# Side-chain changes in a minibinder against MT0489/Rv0472c

The target is the C-terminal domain sequence of a tetracycline repressor-like protein of the MT0489/Rv0472c type. The site is a mostly helical surface, where aliphatic and aromatic side chains are bordered by charged ones.

Target sequence: MEDILGREFKSRGFDPKLAPLYAQALVGMVALTGQWWLDVRKPKKAEVAAHLVNLAWHGLDGLEPKPRLIGHRKS

The binder has 72 residues and meets this surface with two helices.

Starting design: MSKKEKAELFLAIFGAALYKAFAIFTDDEDEEEEEEEEEEEEEEEEDIRDIIEVITLISKQAEKRVEDPLSQ

In silico complex, binder last:
């Protein structure tokens, strides 16, 4: 699974070594949000699902291969 | 990124993530709960069912996003 993701990353100019990072981030998003949702039970199931899909889908639109942290000093 | 390339990347990343999240909620509960009582098991089973339903909804919506870019 990560091999396939690594090839997709490489073909798009991303470092293939980042594939495990993004996969783990998305696993955490789904699993931790799910566990949190069991505690609060809001919003409704369908709404949670829609928001998570929307976030992941649109997060790919502007994905930078080498993002920088905001707040760098020049001095 | 073209819609097709975005759909392929989305499926690869999010599909793998959904699969692993599903495994987390379904796989490791057996050994530690065998000494628990049936009432705890019943309540946990409802929670697991609810989470599986959420993951299933996510999976279906992800598939619809992928299929949508193929309309020409």
């Amino acid at each position: 699974m990560e091999d396939i993701l690594g090839r997709e990353f490489k073909s798009r100019g991303f470092d293939p070594k980042l594939a495990p990072l993004y996969a783990q981030a998305l696993v955490g998003m789904v699993a931790l949000t799910g566990q949190w949702w069991l505690d609060v039970r809001k919003p409704k199931k369908a709404e949670v699902a829609a928001h998570l899909v929307n976030l992941a889908w649109h997060g790919l639109d502007g994905l930078e291969p080498k993002p920088r942290l905001i707040g760098h000093r020049k001095s | 990124m073209s819609k097709k390339e975005k759909a392929e990347l989305f499926l690869a990343i999010f599909g793998a993530a959904l699969y692993k999240a599903f495994a987390i909620f379904t796989d490791d509960e057996d050994e530690e709960e065998e000494e628990e009582e049936e009432e705890e098991e019943e309540e946990e089973e409802e929670d697991i069912r609810d989470i599986i339903e959420v993951i299933t909804l996510i999976s279906k919506q992800a598939e619809k996003r992928v299929e949508d870019p193929l309309s020409q």

All structures and binding outcomes here are computed, with none measured experimentally. Substitutions always refer to the binder, and each round is built on and compared with the running best.

## Round 1: E5D+E53D+R65Q

E5D+E53D+R65Q leaves predicted binding about the same. Both shortened acids keep their interactions: binder Asp5 has a backbone hydrogen bond with target Arg12, and binder Asp53 a salt bridge with target Lys45. Binder Gln65 still touches target Trp57 but lacks the arginine's contact with target Val53. The starting design remains the running best.

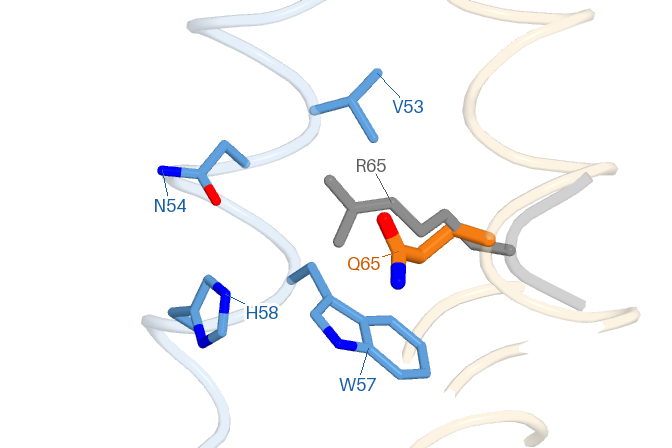
R65Q near target Val53 and Trp57, with the old side chain gray, the new one orange and target residues blue. The close-ups each come from a single predicted structure, whose polar contacts are dashed; only those that persist from model to model count as bonds in the text.

## Round 2: F10V

F10V is predicted to impair binding and is dropped. In the first helix, binder Phe10 rests against target Ala56, Trp57 and Leu60. The variant cannot be placed reliably, but valine is probably too short to cover this hydrophobic patch as the ring does.

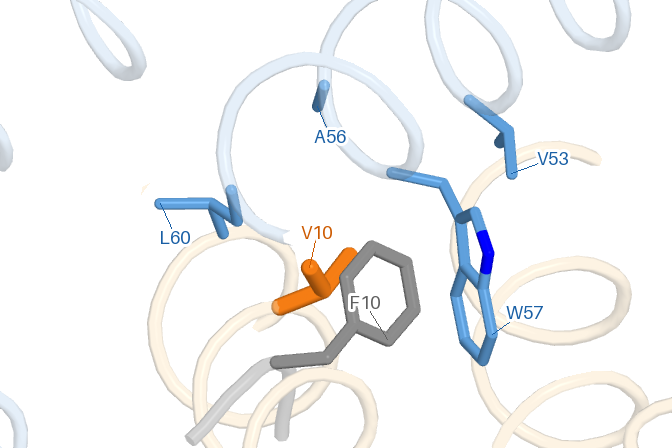
F10V beside target Val53, Ala56, Trp57 and Leu60.

## Round 3: E8K+D50W+R65Y

E8K+D50W+R65Y comes out behind in the prediction and is not kept. In the running best, binder Glu8 pairs with target Arg12, binder Asp50 with target Arg41 and Lys45, and binder Arg65 touches target Val53 and Trp57. Removing those salt bridges could outweigh any relief of repulsion near target Glu8, though the variant's pose is uncertain.

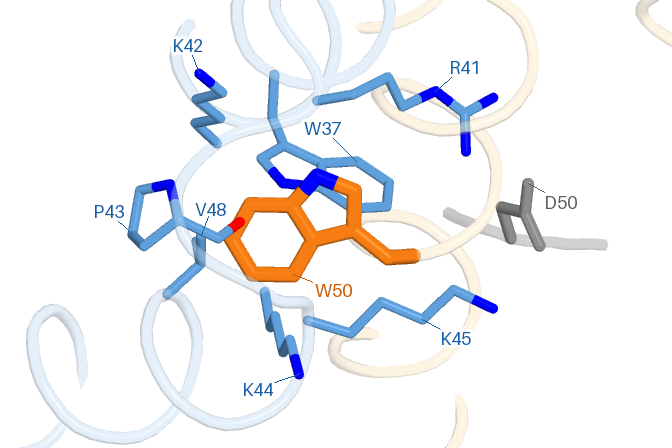
D50W laid onto the earlier pose, near target Trp37, Arg41 and Lys45.

## Round 4: L18V+F25R+L57F

With L18V+F25R+L57F, predicted binding is impaired, so the running best stands. Binder Leu18 ordinarily meets target Val30, binder Phe25 covers target Ala31 and Gln35, and binder Leu57 lies along target Lys45. Trading a ring for a charge may spoil this packing, but there is no dependable pose to show which substitution matters.

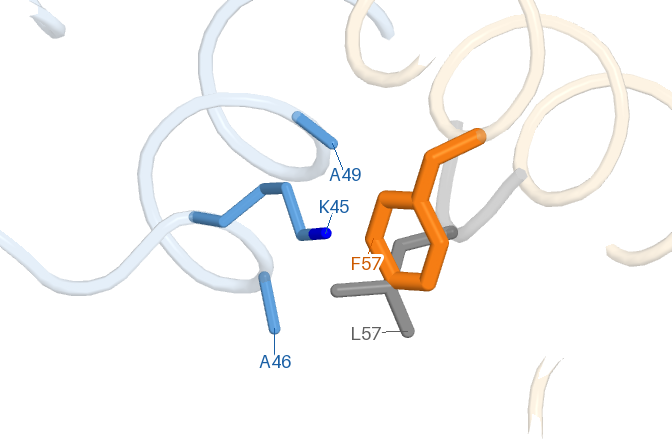
L57F next to target Lys45, Ala46 and Ala49.

## Round 5: K3I+I51L+I58T

The prediction puts K3I+I51L+I58T behind, and it is discarded. Binder Lys3 has no consistent partner, whereas binder Ile51 contacts target Gly34 and Leu38, and binder Ile58 sits against target Ala49, Leu52 and Val53. The new contacts are unresolved, although threonine's hydroxyl would plausibly suit that nonpolar patch poorly.

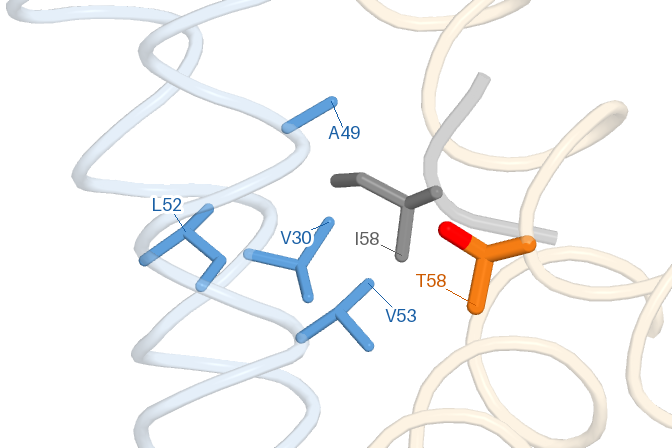
I58T overlaid on the earlier pose, with target Ala49, Leu52 and Val53.

## Round 6: V54L

V54L is predicted to improve binding and becomes the running best. In the second helix, binder Val54 touches target Trp37 and Lys45. Leucine keeps both and also reaches target Val48 and Ala49, while binder Leu57 picks up target Ala49. The longer side chain seems to fill spare room, enough to offset losing the salt bridge from binder Asp50 to target Lys45 and the contact from binder Ile58 to target Leu52.

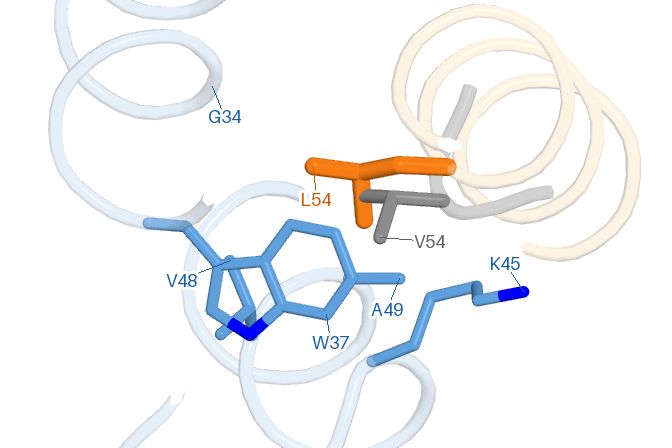
V54L among target Trp37, Lys45, Val48 and Ala49.

## Round 7: L9V+L54R+I58Q

L9V+L54R+I58Q comes out far behind in the prediction and is set aside. It shortens binder Leu9, which contacts target Phe9 and Arg12, and puts charged or polar groups where binder Leu54 and Ile58 meet target Ala49 and its surroundings. No trustworthy pose emerges, but burying such groups without partners is a likely cost.

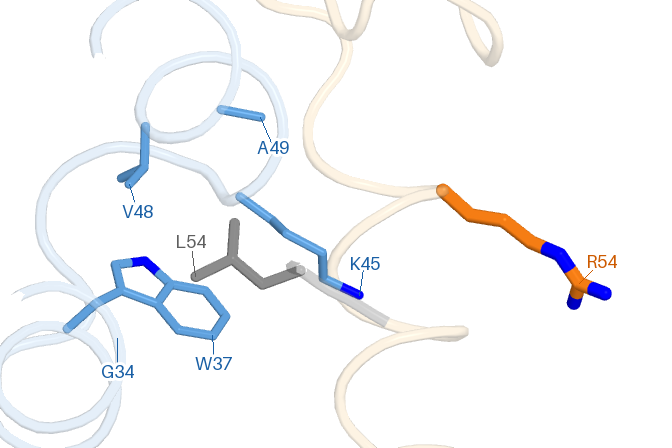
L54R superimposed on the earlier pose, near target Trp37, Lys45, Val48 and Ala49.

## Round 8: A21V

A21V makes no appreciable difference to predicted binding. Binder Ala21 touches target Val30, and valine extends that contact to target Val27 and Ala31. There appears to be room for a larger side chain, yet the added contacts bring no clear benefit, and the running best keeps alanine.

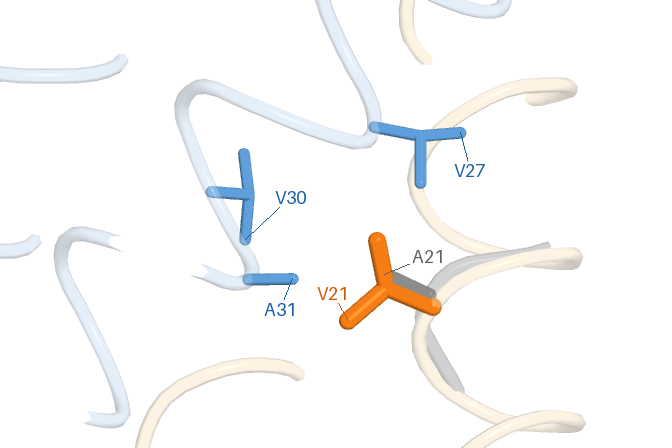
A21V facing target Val27, Val30 and Ala31.

## Round 9: F25W+S71Q+Q72L

F25W+S71Q+Q72L is predicted to impair binding and is not carried forward. In the binder's tail, Ser71 only grazes target Trp57, and Gln72 has no regular partner. That points tentatively to binder position 25, where tryptophan may fit target Ala31 and Gln35 less well than phenylalanine, but the variant's placement is too uncertain to tell.

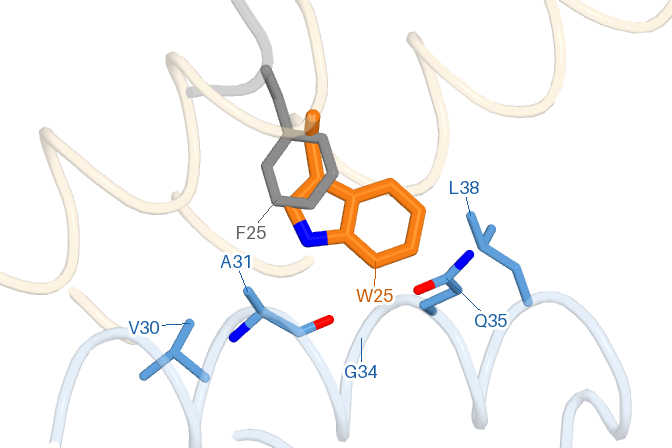
F25W beside target Ala31, Gly34, Gln35 and Leu38.

## Round 10: I13R+A17I+A62Y

For I13R+A17I+A62Y, predicted binding is severely impaired, and the running best is unchanged. Binder Ile13 nestles against target Leu5, Phe9 and Leu26, an unfriendly setting for a charge. Binder Ala17 faces target Leu26 and Val27, and binder Ala62 skims target Val53, so larger residues could crowd either spot. Without a reliable pose, both explanations remain inferences.

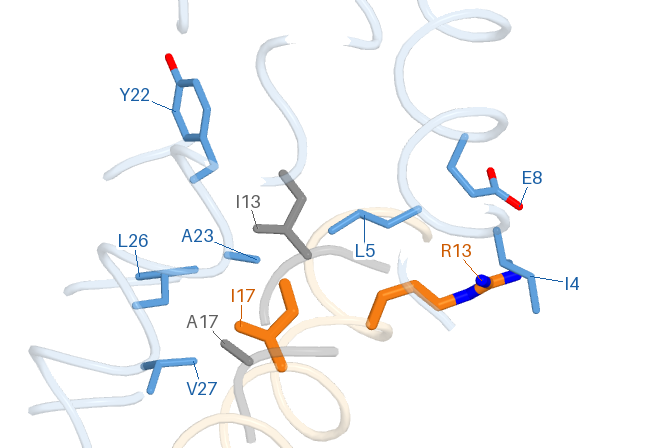
I13R and A17I laid onto the earlier pose, near target Leu5, Tyr22, Leu26 and Val27.

## Round 11: I13L+F14M+A21V

I13L+F14M+A21V comes out ahead in the prediction, and all three substitutions join the running best. Binder Leu13 retains target Leu5, Phe9 and Leu26 and adds Tyr22, while binder Val21 again spans target Val27, Val30 and Ala31. Binder Met14 gives up the ring's contacts with target Met29, Val30, Val53 and Ala56, only brushing target Leu26 and Ala56. Since A21V alone is neutral, the gain may come from either of the others or from the combination.

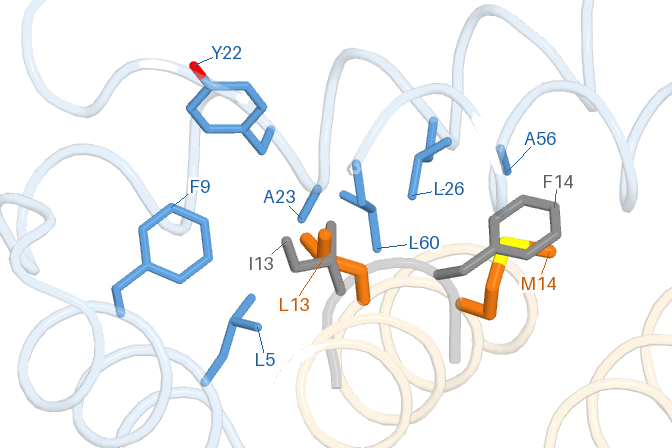
I13L and F14M with target Leu5, Phe9, Tyr22, Leu26 and Ala56.

## Round 12: L13I+L18K+R65M

L13I+L18K+R65M falls far behind in the prediction and is dropped. Binder Ile13 now touches target Met1 and Leu26, losing target Leu5, Phe9 and Tyr22. Binder Lys18 loses the leucine's contact with target Val30, while binder Met65 stays on target Trp57. Earlier designs accommodate isoleucine at position 13, so the new charge at 18 is a reasonable, though unisolated, suspect.

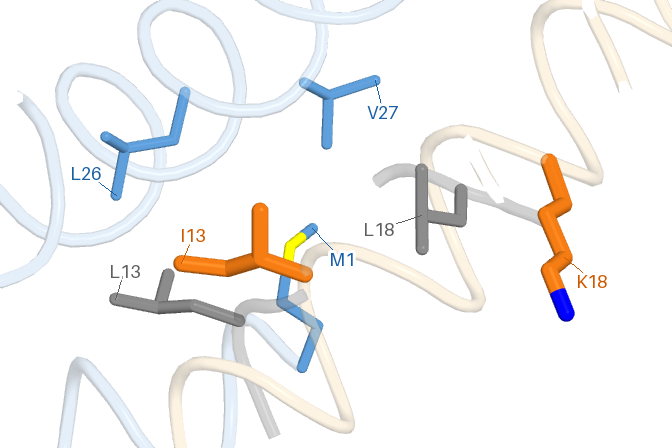
L13I and L18K near target Met1, Leu26 and Val27, with the old binder laid onto the new pose.

## Round 13: A17R+I24V+A62H

A17R+I24V+A62H is predicted to impair binding greatly and is rejected. Binder Ile24 and Ala62 make only glancing contact with target Val27 and Val53, respectively, but binder Ala17 sits directly against target Leu26 and Val27. The variant's geometry is unclear. As in round 10, both alanines grow, so crowding at either could contribute.

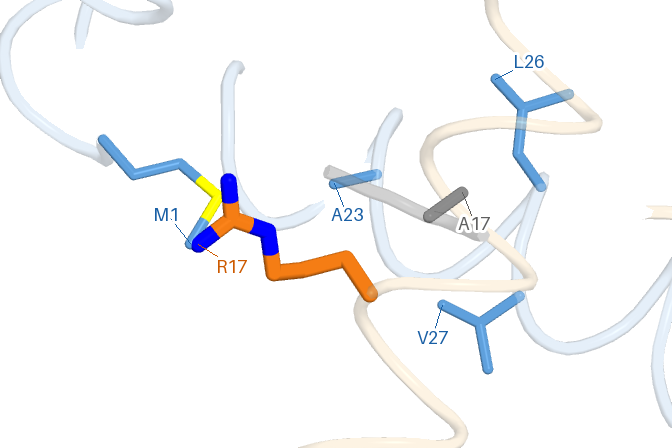
A17R overlaid on the earlier pose, with target Ala23, Leu26 and Val27.

## Round 14: K6P+D47E+L57M

The prediction places K6P+D47E+L57M behind the running best, which stays. Binder Lys6 hydrogen-bonds to the backbone of target Trp57 and forms a salt bridge with target Asp61. Proline loses both and may also distort the helix. Binder Glu47 keeps target Leu38 but loses the aspartate's salt bridge to target Arg41. Binder Met57 adds target Ala46, apparently too little to compensate.

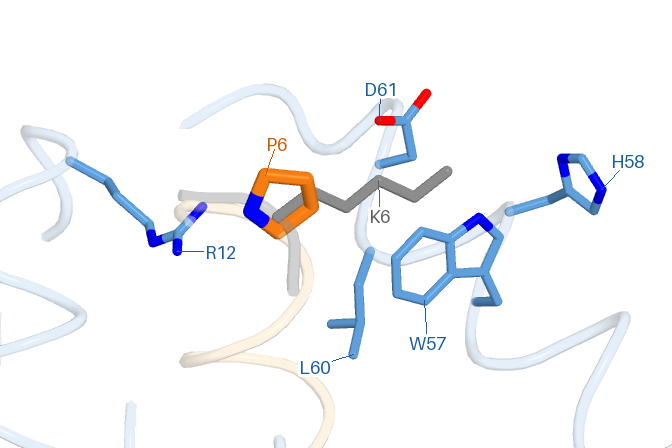
K6P near target Arg12, Trp57, Leu60 and Asp61.

## Round 15: E5Y+F25Y+D50Q

E5Y+F25Y+D50Q sharply impairs predicted binding and is not retained. It replaces binder Glu5 beside target Arg12, adds a hydroxyl to the ring facing target Ala31 and Gln35, and neutralizes binder Asp50, a partner of target Arg41. Losing acids near these arginines may matter, but the complex is not modelled clearly enough to say.

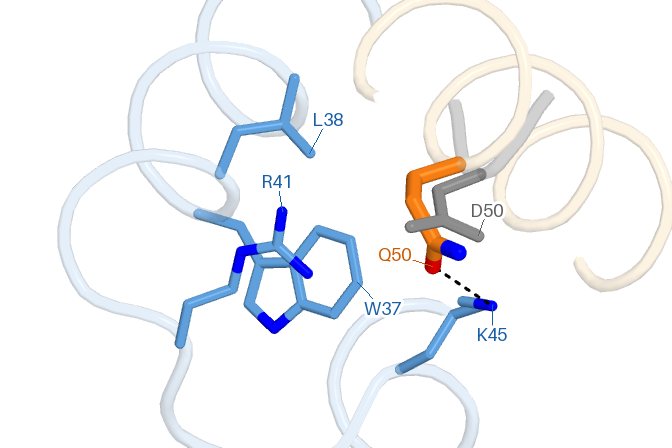
D50Q beside target Trp37, Leu38, Arg41 and Lys45.

## Round 16: A16E+E44R+Q61A

A16E+E44R+Q61A is predicted to improve binding, giving a new running best. Binder Glu16 reaches target Met1 where alanine had no steady contact, although it also approaches the like-charged target Glu2. Binder position 44 has no stable partner before or after, and binder Ala61 keeps the glutamine's contact with target Val53.

Nearby, binder Arg65 regains target Val53 and hydrogen-bonds to target His58, and binder Ser71 settles against target Trp57. A smaller residue at 61 may let this end sit closer, but no substitution can be credited individually.

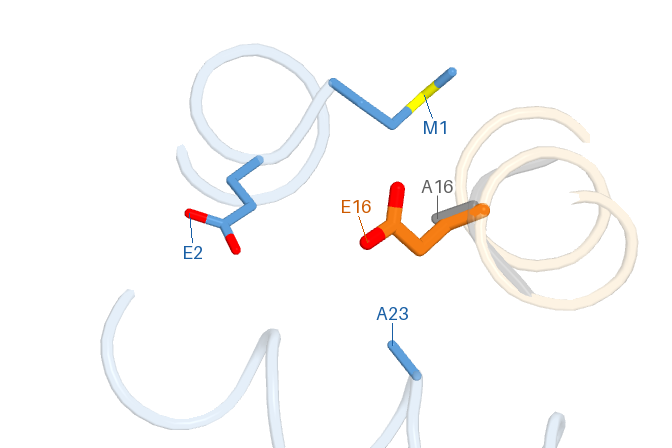
A16E near target Met1, Glu2 and Ala23.

## Round 17: E5D

E5D comes out about level in the prediction and is not adopted. Binder Glu5 has no persistent contact in this design, and aspartate only brushes target Arg12. Together with round 1, this suggests that the acid's length matters little here.

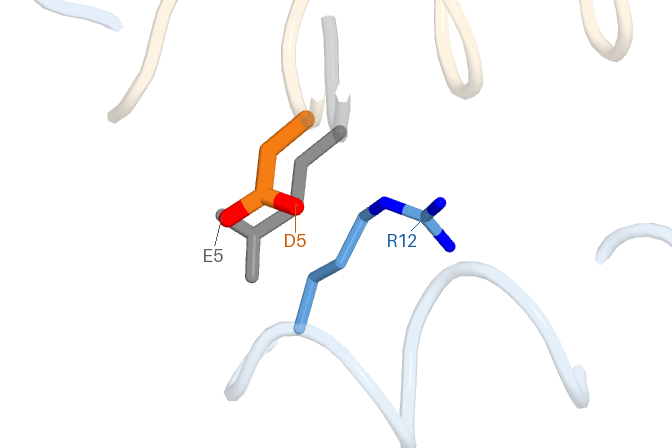
E5D beside target Arg12.

## What this target wants from a binder

The overall best is the round 16 design, carrying I13L+F14M+A16E+A21V+E44R+V54L+Q61A. It comes out far ahead of the start in the prediction, with moderate confidence in its modelled interface.

Final design: MSKKEKAELFLALMGEALYKVFAIFTDDEDEEEEEEEEEEEEEREEDIRDIIELITLISKAAEKRVEDPLSQ

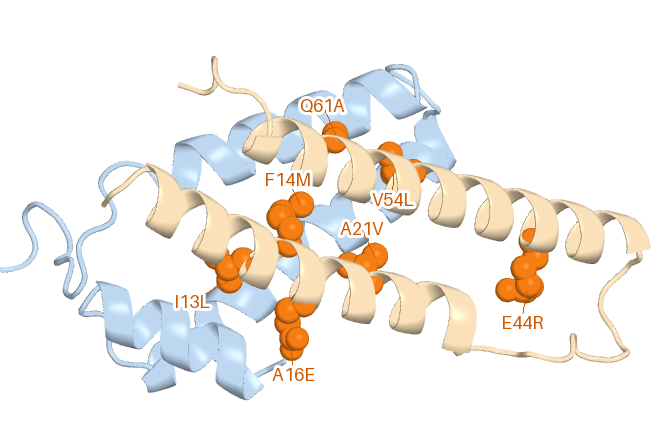
The final complex, with the target pale blue, the binder pale orange and side chains that differ from the start as orange spheres.

The predictions favor a closely fitted hydrophobic face across both binder helices. On the first, that means Phe10 against target Trp57 and Leu60, Leu13 against target Phe9 and Leu26, a small residue at 17, and nonpolar residues at 18, 21 and 25. On the second, leucine at 54 is the one gain traced to a single substitution, flanked by binder Ile51 and Ile58.

Around that face, the favored design pairs binder Lys6 with target Asp61, binder acids at 47, 50 and 53 with target Arg41 and Lys45, and binder Arg65 with target His58.

The predictions argue against shrinking binder Phe10 to valine. Less certainly, because these changes come in combinations, they disfavor charged or polar residues at binder positions 13, 18, 25, 54 and 58, bulk at 17 or 62, proline at 6, and removal of the acid at 50.